# Side-chain choices in a minibinder for a Fur family regulator

One lysine stands out on this target's surface, offering the binder a charged tip to pair with and a long hydrocarbon stem to lean against. It belongs to a Fur family transcriptional regulator, the peroxide stress response regulator from Fictibacillus.

Target sequence: MRITPQRVLILKTIISMNRHLTAEEIHRELPSFITLATVYNNLKYFAELKLINELSFGSSCSKYELANSRHYHVICESCQRIADFNYPLLNEVEYAAAQVAHFKVNRHTLEFYGLCQECSRKNNE

Starting 66-residue minibinder: QPPPTFPEFLKEMLQMMGDDLSDDDRVKAFHVAIKMYIKNIGPVPAKYYFLTDDEIKAFIKELLAQ

Modelled complex:
């Protein structure tokens, strides 16, 4: 599946406005040749990829926001240094947990523990 | 035709977005590009997972200068 200009422009709008937006608000910021139907189709695709969050408020229209970039962490047990690990969200694992446990799962965290390069070097001395 | 590399994919996406993104928005676009690349093309080289925000900004600046 390829990057398309329509898809990129929708993403740019969501990234740039950095707030909760309805599909109609997103559509208003786009060139007129991009239809509201195209906006909805792409928002569904982005939500399936967990690039955006869909938020509902009772009977009101859904709003959309860029999902926060999830940083998994790698932690040094010796010096407590933390490295960011910008790996894609493990959505399939989260889904499996929800199915096995019969829960609505809202979030997960993942941390890795070990030794940073500096502490690993000291440990070999 | 071979699939694009991750830098080629990212450059194309950023060029389509235009030159009016802030550096912080470019960092967001970088992370979006990783997720899209993995879904549609394949794994991203490990080195890109360990970049700080400042390293991402510098990487993008260099990438777009080409």
């Amino acid at each position: 599946m390829r990057i398309t200009p329509q898809r990129v422009l929708i993403l740019k709008t969501i990234i740039s406005m950095n707030r909760h937006l309805t599909a109609e608000e997103i559509h208003r910021e786009l060139p007129s040749f991009i239809t509201l139907a195209t906006v909805y189709n792409n928002l569904k695709y982005f939500a399936e990829l967990k690039l955006i969050n869909e938020l509902s408020f009772g009977s009101s229209c859904s709003k959309y926001e860029l999902a926060n970039s999830r940083h998994y962490h790698v932690i040094c047990e010796s010096c407590q240094r933390i490295a960011d690990f910008n790996y894609p969200l493990l959505n399939e694992v989260e889904y499996a947990a929800a199915q096995v446990a019969h829960f609505k799962v809202n979030r997960h965290t993942l941390e890795f523990y070990g030794l940073c390069q500096e502490c690993s070097r000291k440990n070999n001395e | 035709q071979p699939p694009p590399t991750f830098p080629e994919f990212l450059k194309e996406m950023l060029q389509m977005m235009g030159d009016d993104l802030s550096d912080d928005d470019r960092v967001k676009a970088f992370h979006v590009a990783i997720k899209m690349y993995i879904k549609n093309i394949g794994p991203v080289p490990a080195k890109y997972y360990f970049l700080t925000d400042d390293e991402i900004k510098a990487f993008i600046k260099e990438l777009l200068a080409q």

The binder's first helix and the following loop meet the target from Ile3 to that lysine, Lys12. Its second helix covers the target's Leu11, Ile15, Tyr45 and Leu51. Every structure and binding change here is computed, not measured. Each variant is compared with the best so far, called the working design.

## 1. Positions 29 and 39

Introducing tyrosine in place of both Ala29 and Lys39 is predicted to lower binding sharply. In the second helix, Ala29 grazes the target's Ile15, and Lys39 rests on its Leu49. The variant has no reliable bound arrangement. Either ring may be too bulky, and the start remains the working design.

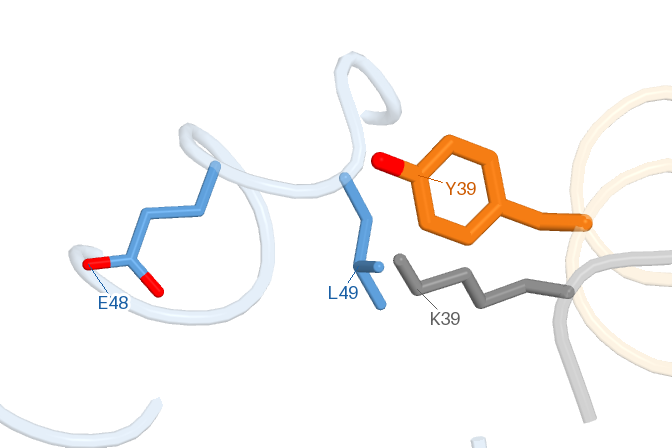
Tyrosine (orange) in place of Lys39 (gray), with the target's Glu48 and Leu49 (blue). Here and below, any dashes link polar atoms that lie close in one sampled model; some don't hold up in repeat predictions, and the text doesn't count them.

## 2. Positions 16 and 21

For valine in place of Met16 and methionine in place of Leu21, the model expects binding to hold. In the first helix, position 16 keeps the target's Val8 and trades Ile3 for Pro5 and Leu9. In the loop, position 21 keeps the target's Lys12 and adds Ile15. Both stay hydrophobic, which may explain the tie. Neither is kept.

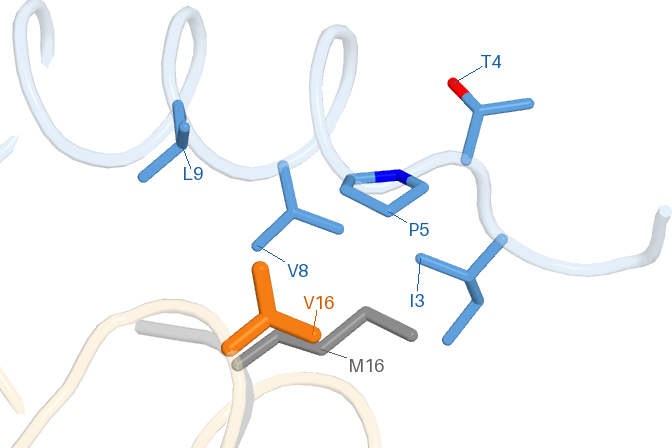
Valine in place of Met16, with the target's Ile3, Pro5, Val8 and Leu9.

## 3. Positions 31 and 49

The variant with methionine in place of His31 and tryptophan in place of Tyr49 is predicted to perform on par with the working design. Neither original residue touches the target consistently. Met31, in the second helix, now reaches the target's Asn86, and Trp49, in the third, meets its Tyr87. These contacts outside the main site seem to add little, and both substitutions are dropped.

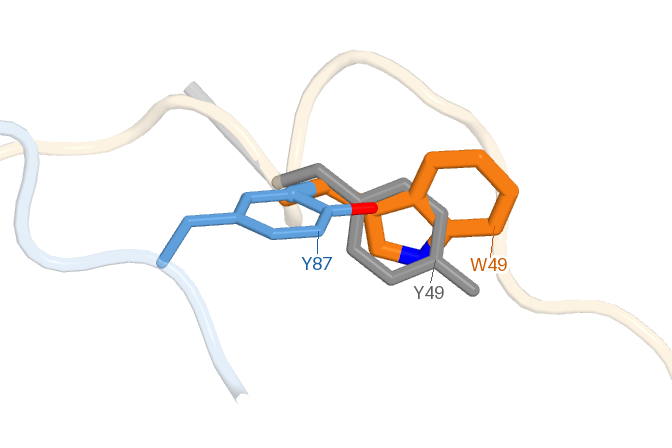
Tryptophan in place of Tyr49, with the target's Tyr87 and the old binder overlaid on the new pose.

## 4. Position 25

Here's my read on proline in place of Asp25: probably a large loss in predicted affinity. Asp25 sits in the second helix against the target's Ile15, and the variant cannot be placed convincingly. Proline lacks a backbone amide hydrogen and restricts the chain, so it may distort this helix. Aspartate stays.

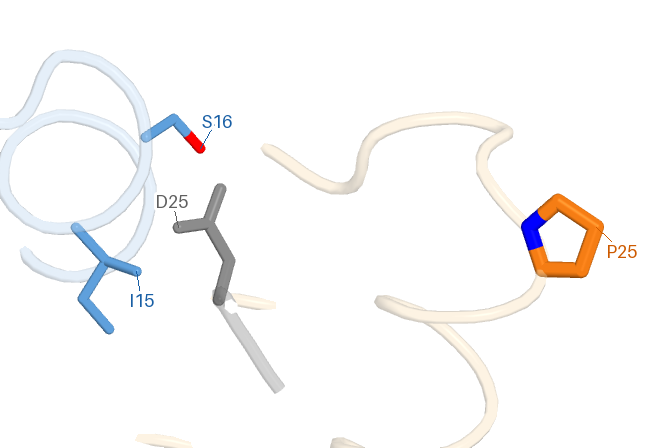
Proline in place of Asp25, overlaid on the earlier pose with the target's Ile15 and Ser16.

## 5. Position 40

With glutamate in place of Asn40, the modelled complex is likely tighter than with the working design. This second-helix position keeps its hydrogen bond to the target's Tyr45 while shifting from the target's Met1 to Arg2. A longer, negatively charged side chain plausibly suits a patch bearing arginines. Glu40 joins the working design.

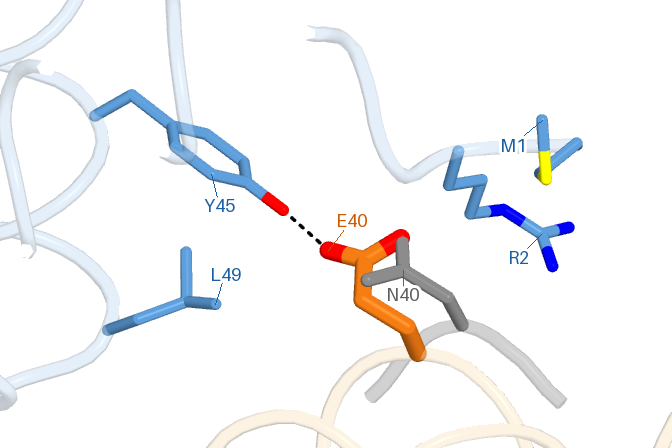
Glutamate in place of Asn40, with the target's Met1, Arg2, Tyr45 and Leu49.

## 6. Positions 16 and 29

The variant with isoleucine in place of Met16 and glutamine in place of Ala29 is predicted to be a far worse binder than the working design. Met16 lies against the target's Ile3 and Val8, and Ala29 brushes its Ile15. No dependable complex emerges, and neither substitution is kept. Design 1 also enlarges Ala29, so crowding there is a reasonable suspicion.

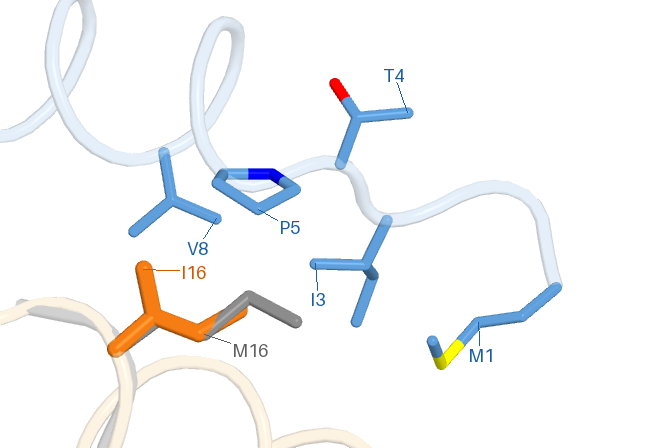
Isoleucine in place of Met16, overlaid on the earlier pose with the target's Ile3, Pro5 and Val8.

## 7. Position 36

Introducing glutamine in place of Met36 is expected to lower binding greatly. From the second helix, Met36 nestles against the target's Arg7 and Leu11, while the variant's position is uncertain. Glutamine is similar in length but polar, suggesting that this spot needs a hydrophobic side chain. Methionine stays.

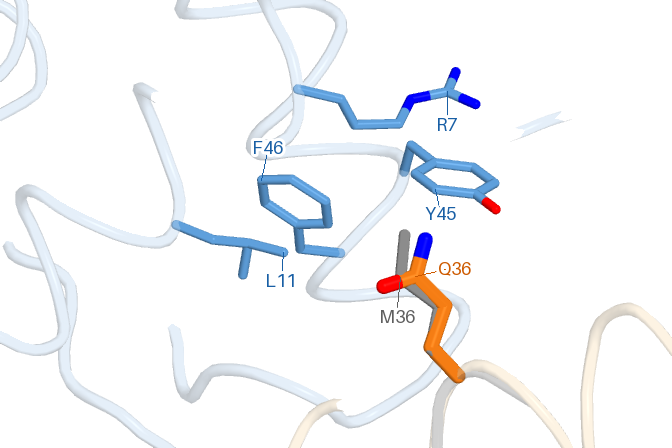
Glutamine in place of Met36, overlaid on the earlier pose with the target's Arg7, Leu11, Tyr45 and Phe46.

## 8. Position 16

For leucine in place of Met16, the model expects binding to hold. Leucine retains the contact with the target's Val8 but gives up Ile3. As in design 2, another hydrophobic side chain seems able to do the job. The working design is unchanged.

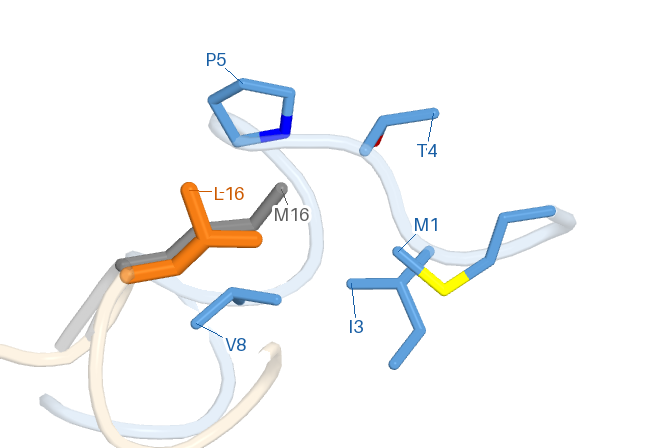
Leucine in place of Met16, with the target's Ile3, Pro5 and Val8.

## 9. Position 21

The variant with tryptophan in place of Leu21 is predicted to perform worse than the working design. Like leucine, it leans on the target's Lys12, and it also reaches Ile15. The contacts alone don't explain the loss, though a large, rigid ring may sit awkwardly in this loop. Leucine stays.

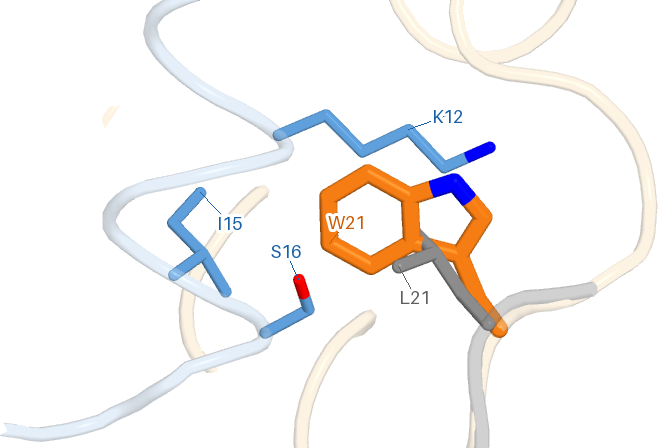
Tryptophan in place of Leu21, with the target's Lys12, Ile15 and Ser16.

## 10. Positions 12 and 40

My read on leucine in place of Glu12 and arginine in place of Glu40: probably a loss in computed affinity. Glu12, in the first helix, skims the target's Met1 and Ile3, while Glu40 engages its Arg2 and Tyr45. The new contacts are uncertain. Arg40 could be repelled by the target's arginines, but Leu12 may also contribute. Both are dropped.

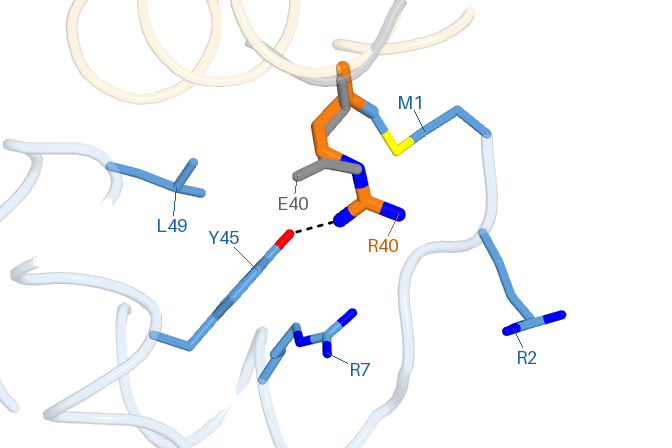
Arginine in place of Glu40, with the target's Arg2, Arg7 and Tyr45.

## 11. Positions 17 and 28

The variant with isoleucine in place of Met17 and tyrosine in place of Lys28 is predicted to be a worse binder. First-helix Met17 touches the target's Val8 and Leu11 and makes a backbone hydrogen bond to Lys12. Second-helix Lys28 lies along the target's Ile15 and Leu66 and hydrogen-bonds to Asn18. Stiffer side chains may fit less well, but there is no trustworthy pose to check. Neither is kept.

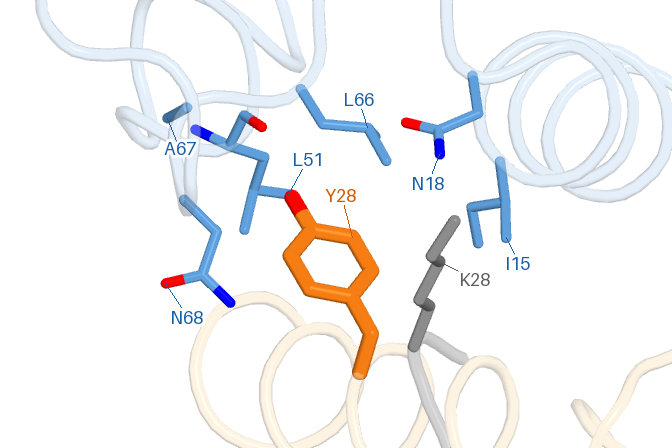
Tyrosine in place of Lys28, with the target's Ile15, Asn18 and Leu66.

## 12. Positions 9 and 21

With tyrosine in place of Phe9 and aspartate in place of Leu21, the modelled complex is likely looser. In the first helix, either ring meets the target's Ile3. Asp21 replaces packing against the target's Lys12 with a salt bridge, something the binder's Asp20 already supplies. Lost hydrophobic cover or tyrosine's added hydroxyl could be the cost. The working design stands.

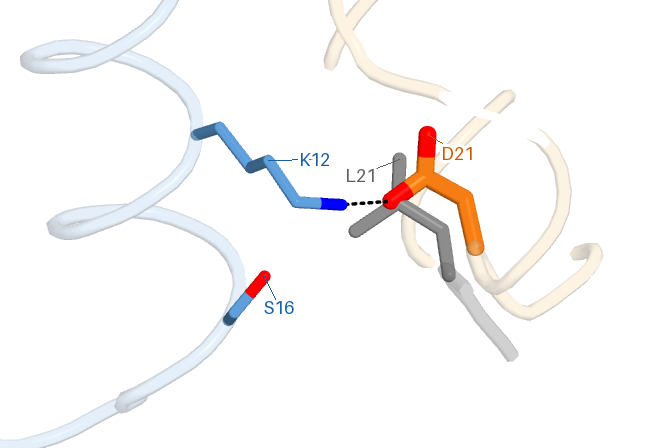
Aspartate in place of Leu21, with the target's Lys12 and Ser16.

## 13. Positions 9 and 21

Introducing valine in place of Phe9 and histidine in place of Leu21 is predicted to lower binding. The original residues cover the target's Ile3 and Lys12, respectively, and the variant finds no clear placement. Valine may be too short, or histidine too polar. Both are set aside.

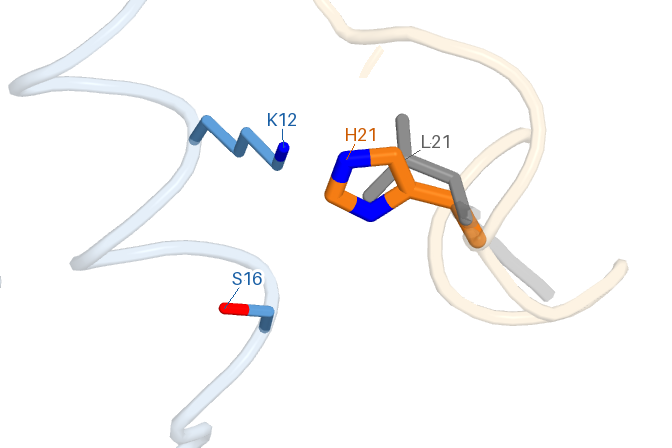
Histidine in place of Leu21, with the target's Lys12 and Ser16.

## 14. Positions 13 and 28

For isoleucine in place of Met13 and asparagine in place of Lys28, the model expects binding to hold. In the first helix, Met13 only grazes the target's Ile3 and Val8, whereas Ile13 settles on Ile3. Asn28 keeps the target's Leu66 but loses Ile15 and the Asn18 hydrogen bond. These effects may be small or may cancel. Neither substitution carries forward.

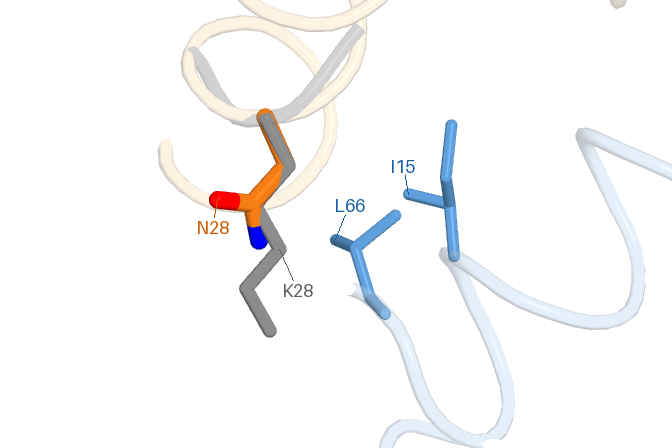
Asparagine in place of Lys28, with the target's Ile15 and Leu66 and the old binder overlaid on the new pose.

## 15. Positions 38 and 49

The variant with glutamate in place of Ile38 and aspartate in place of Tyr49 is predicted to perform better than the working design. These positions, in the second and third helices, make no lasting target contact before or after, although Glu40 now touches the target's Met1. Direct contacts don't explain the gain. Added negative charge may complement the site's lysines and arginines. Both substitutions are kept.

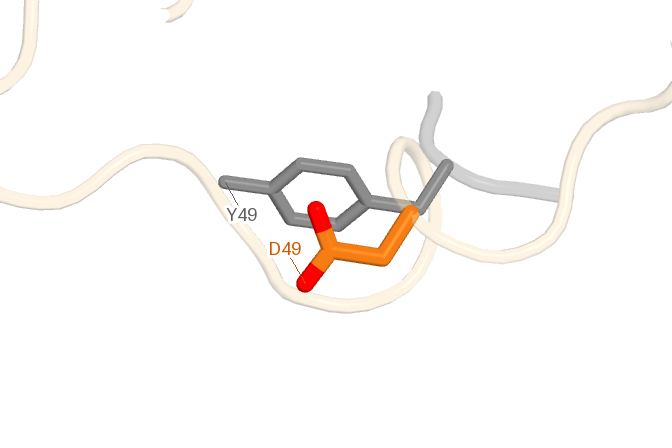
Aspartate in place of Tyr49, with no target residue near enough to draw.

## 16. Positions 16 and 32

My read on isoleucine in place of Met16 and alanine in place of Val32: probably a gain in predicted affinity. Position 16 keeps the target's Pro5 and Val8, trading Ile3 and Thr4 for Leu9. In the second helix, the smaller Ala32 keeps the target's Leu51 but releases Leu11.

Nearby, the binder's Met13, Met17 and Met36 gain contacts with the target's Val8, Leu11 and Arg7, respectively. Met36 leaves the target's Leu11, Glu40 leaves its Met1, and Lys28 loses the bond to its Asn18. The helices may be settling into a better fit, though neither substitution can take the credit alone. Both are kept.

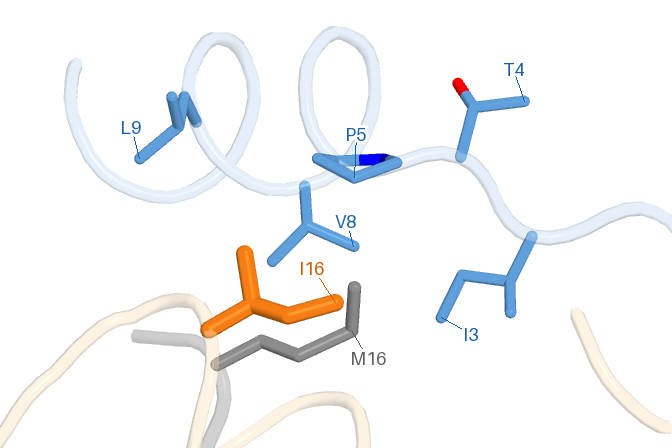
Isoleucine in place of Met16, with the target's Ile3, Thr4, Pro5, Val8 and Leu9.

## What this target wants

Design 16 is the best overall, carrying Ile16, Ala32, Glu38, Glu40 and Asp49. It is predicted to bind far better than the start, with a confidently modelled interface.

Final sequence: QPPPTFPEFLKEMLQIMGDDLSDDDRVKAFHAAIKMYEKEIGPVPAKYDFLTDDEIKAFIKELLAQ

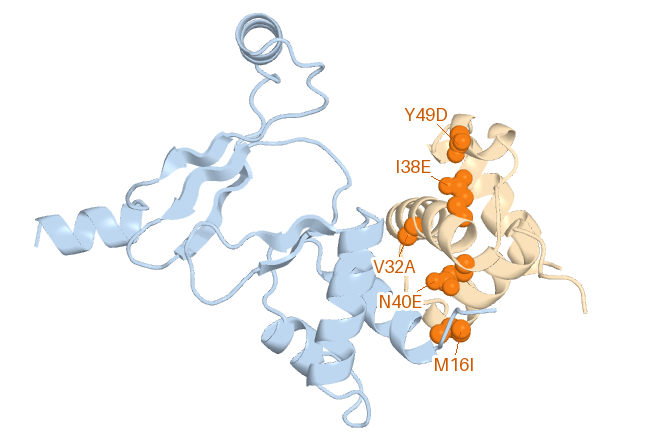
The final complex, with the target pale blue, the binder pale orange and side chains that differ from the start as orange spheres.

The predictions favor hydrophobic binder residues at 9, 13, 16 and 17, covering the target from Ile3 to Leu11, with several shapes tolerated at 16. The target's Lys12 pairs with the binder's Asp20 and seems to prefer a medium-sized hydrophobic neighbor at 21.

Along the second helix, Asp25 and Lys28 cover the target's Ile15, while Ala32 and Lys35 meet its Leu51. The predictions favor methionine at 36 and glutamate at 40, which ends up salt-bridged to the target's Arg7 and hydrogen-bonded to its Tyr45. Acidic residues at 38 and 49 are favored as a pair.

They argue against proline at 25, glutamine at 36 and tryptophan at 21. Larger residues at 29, polar ones at 21 and positive charge at 40 also look risky, though that evidence comes only from paired substitutions.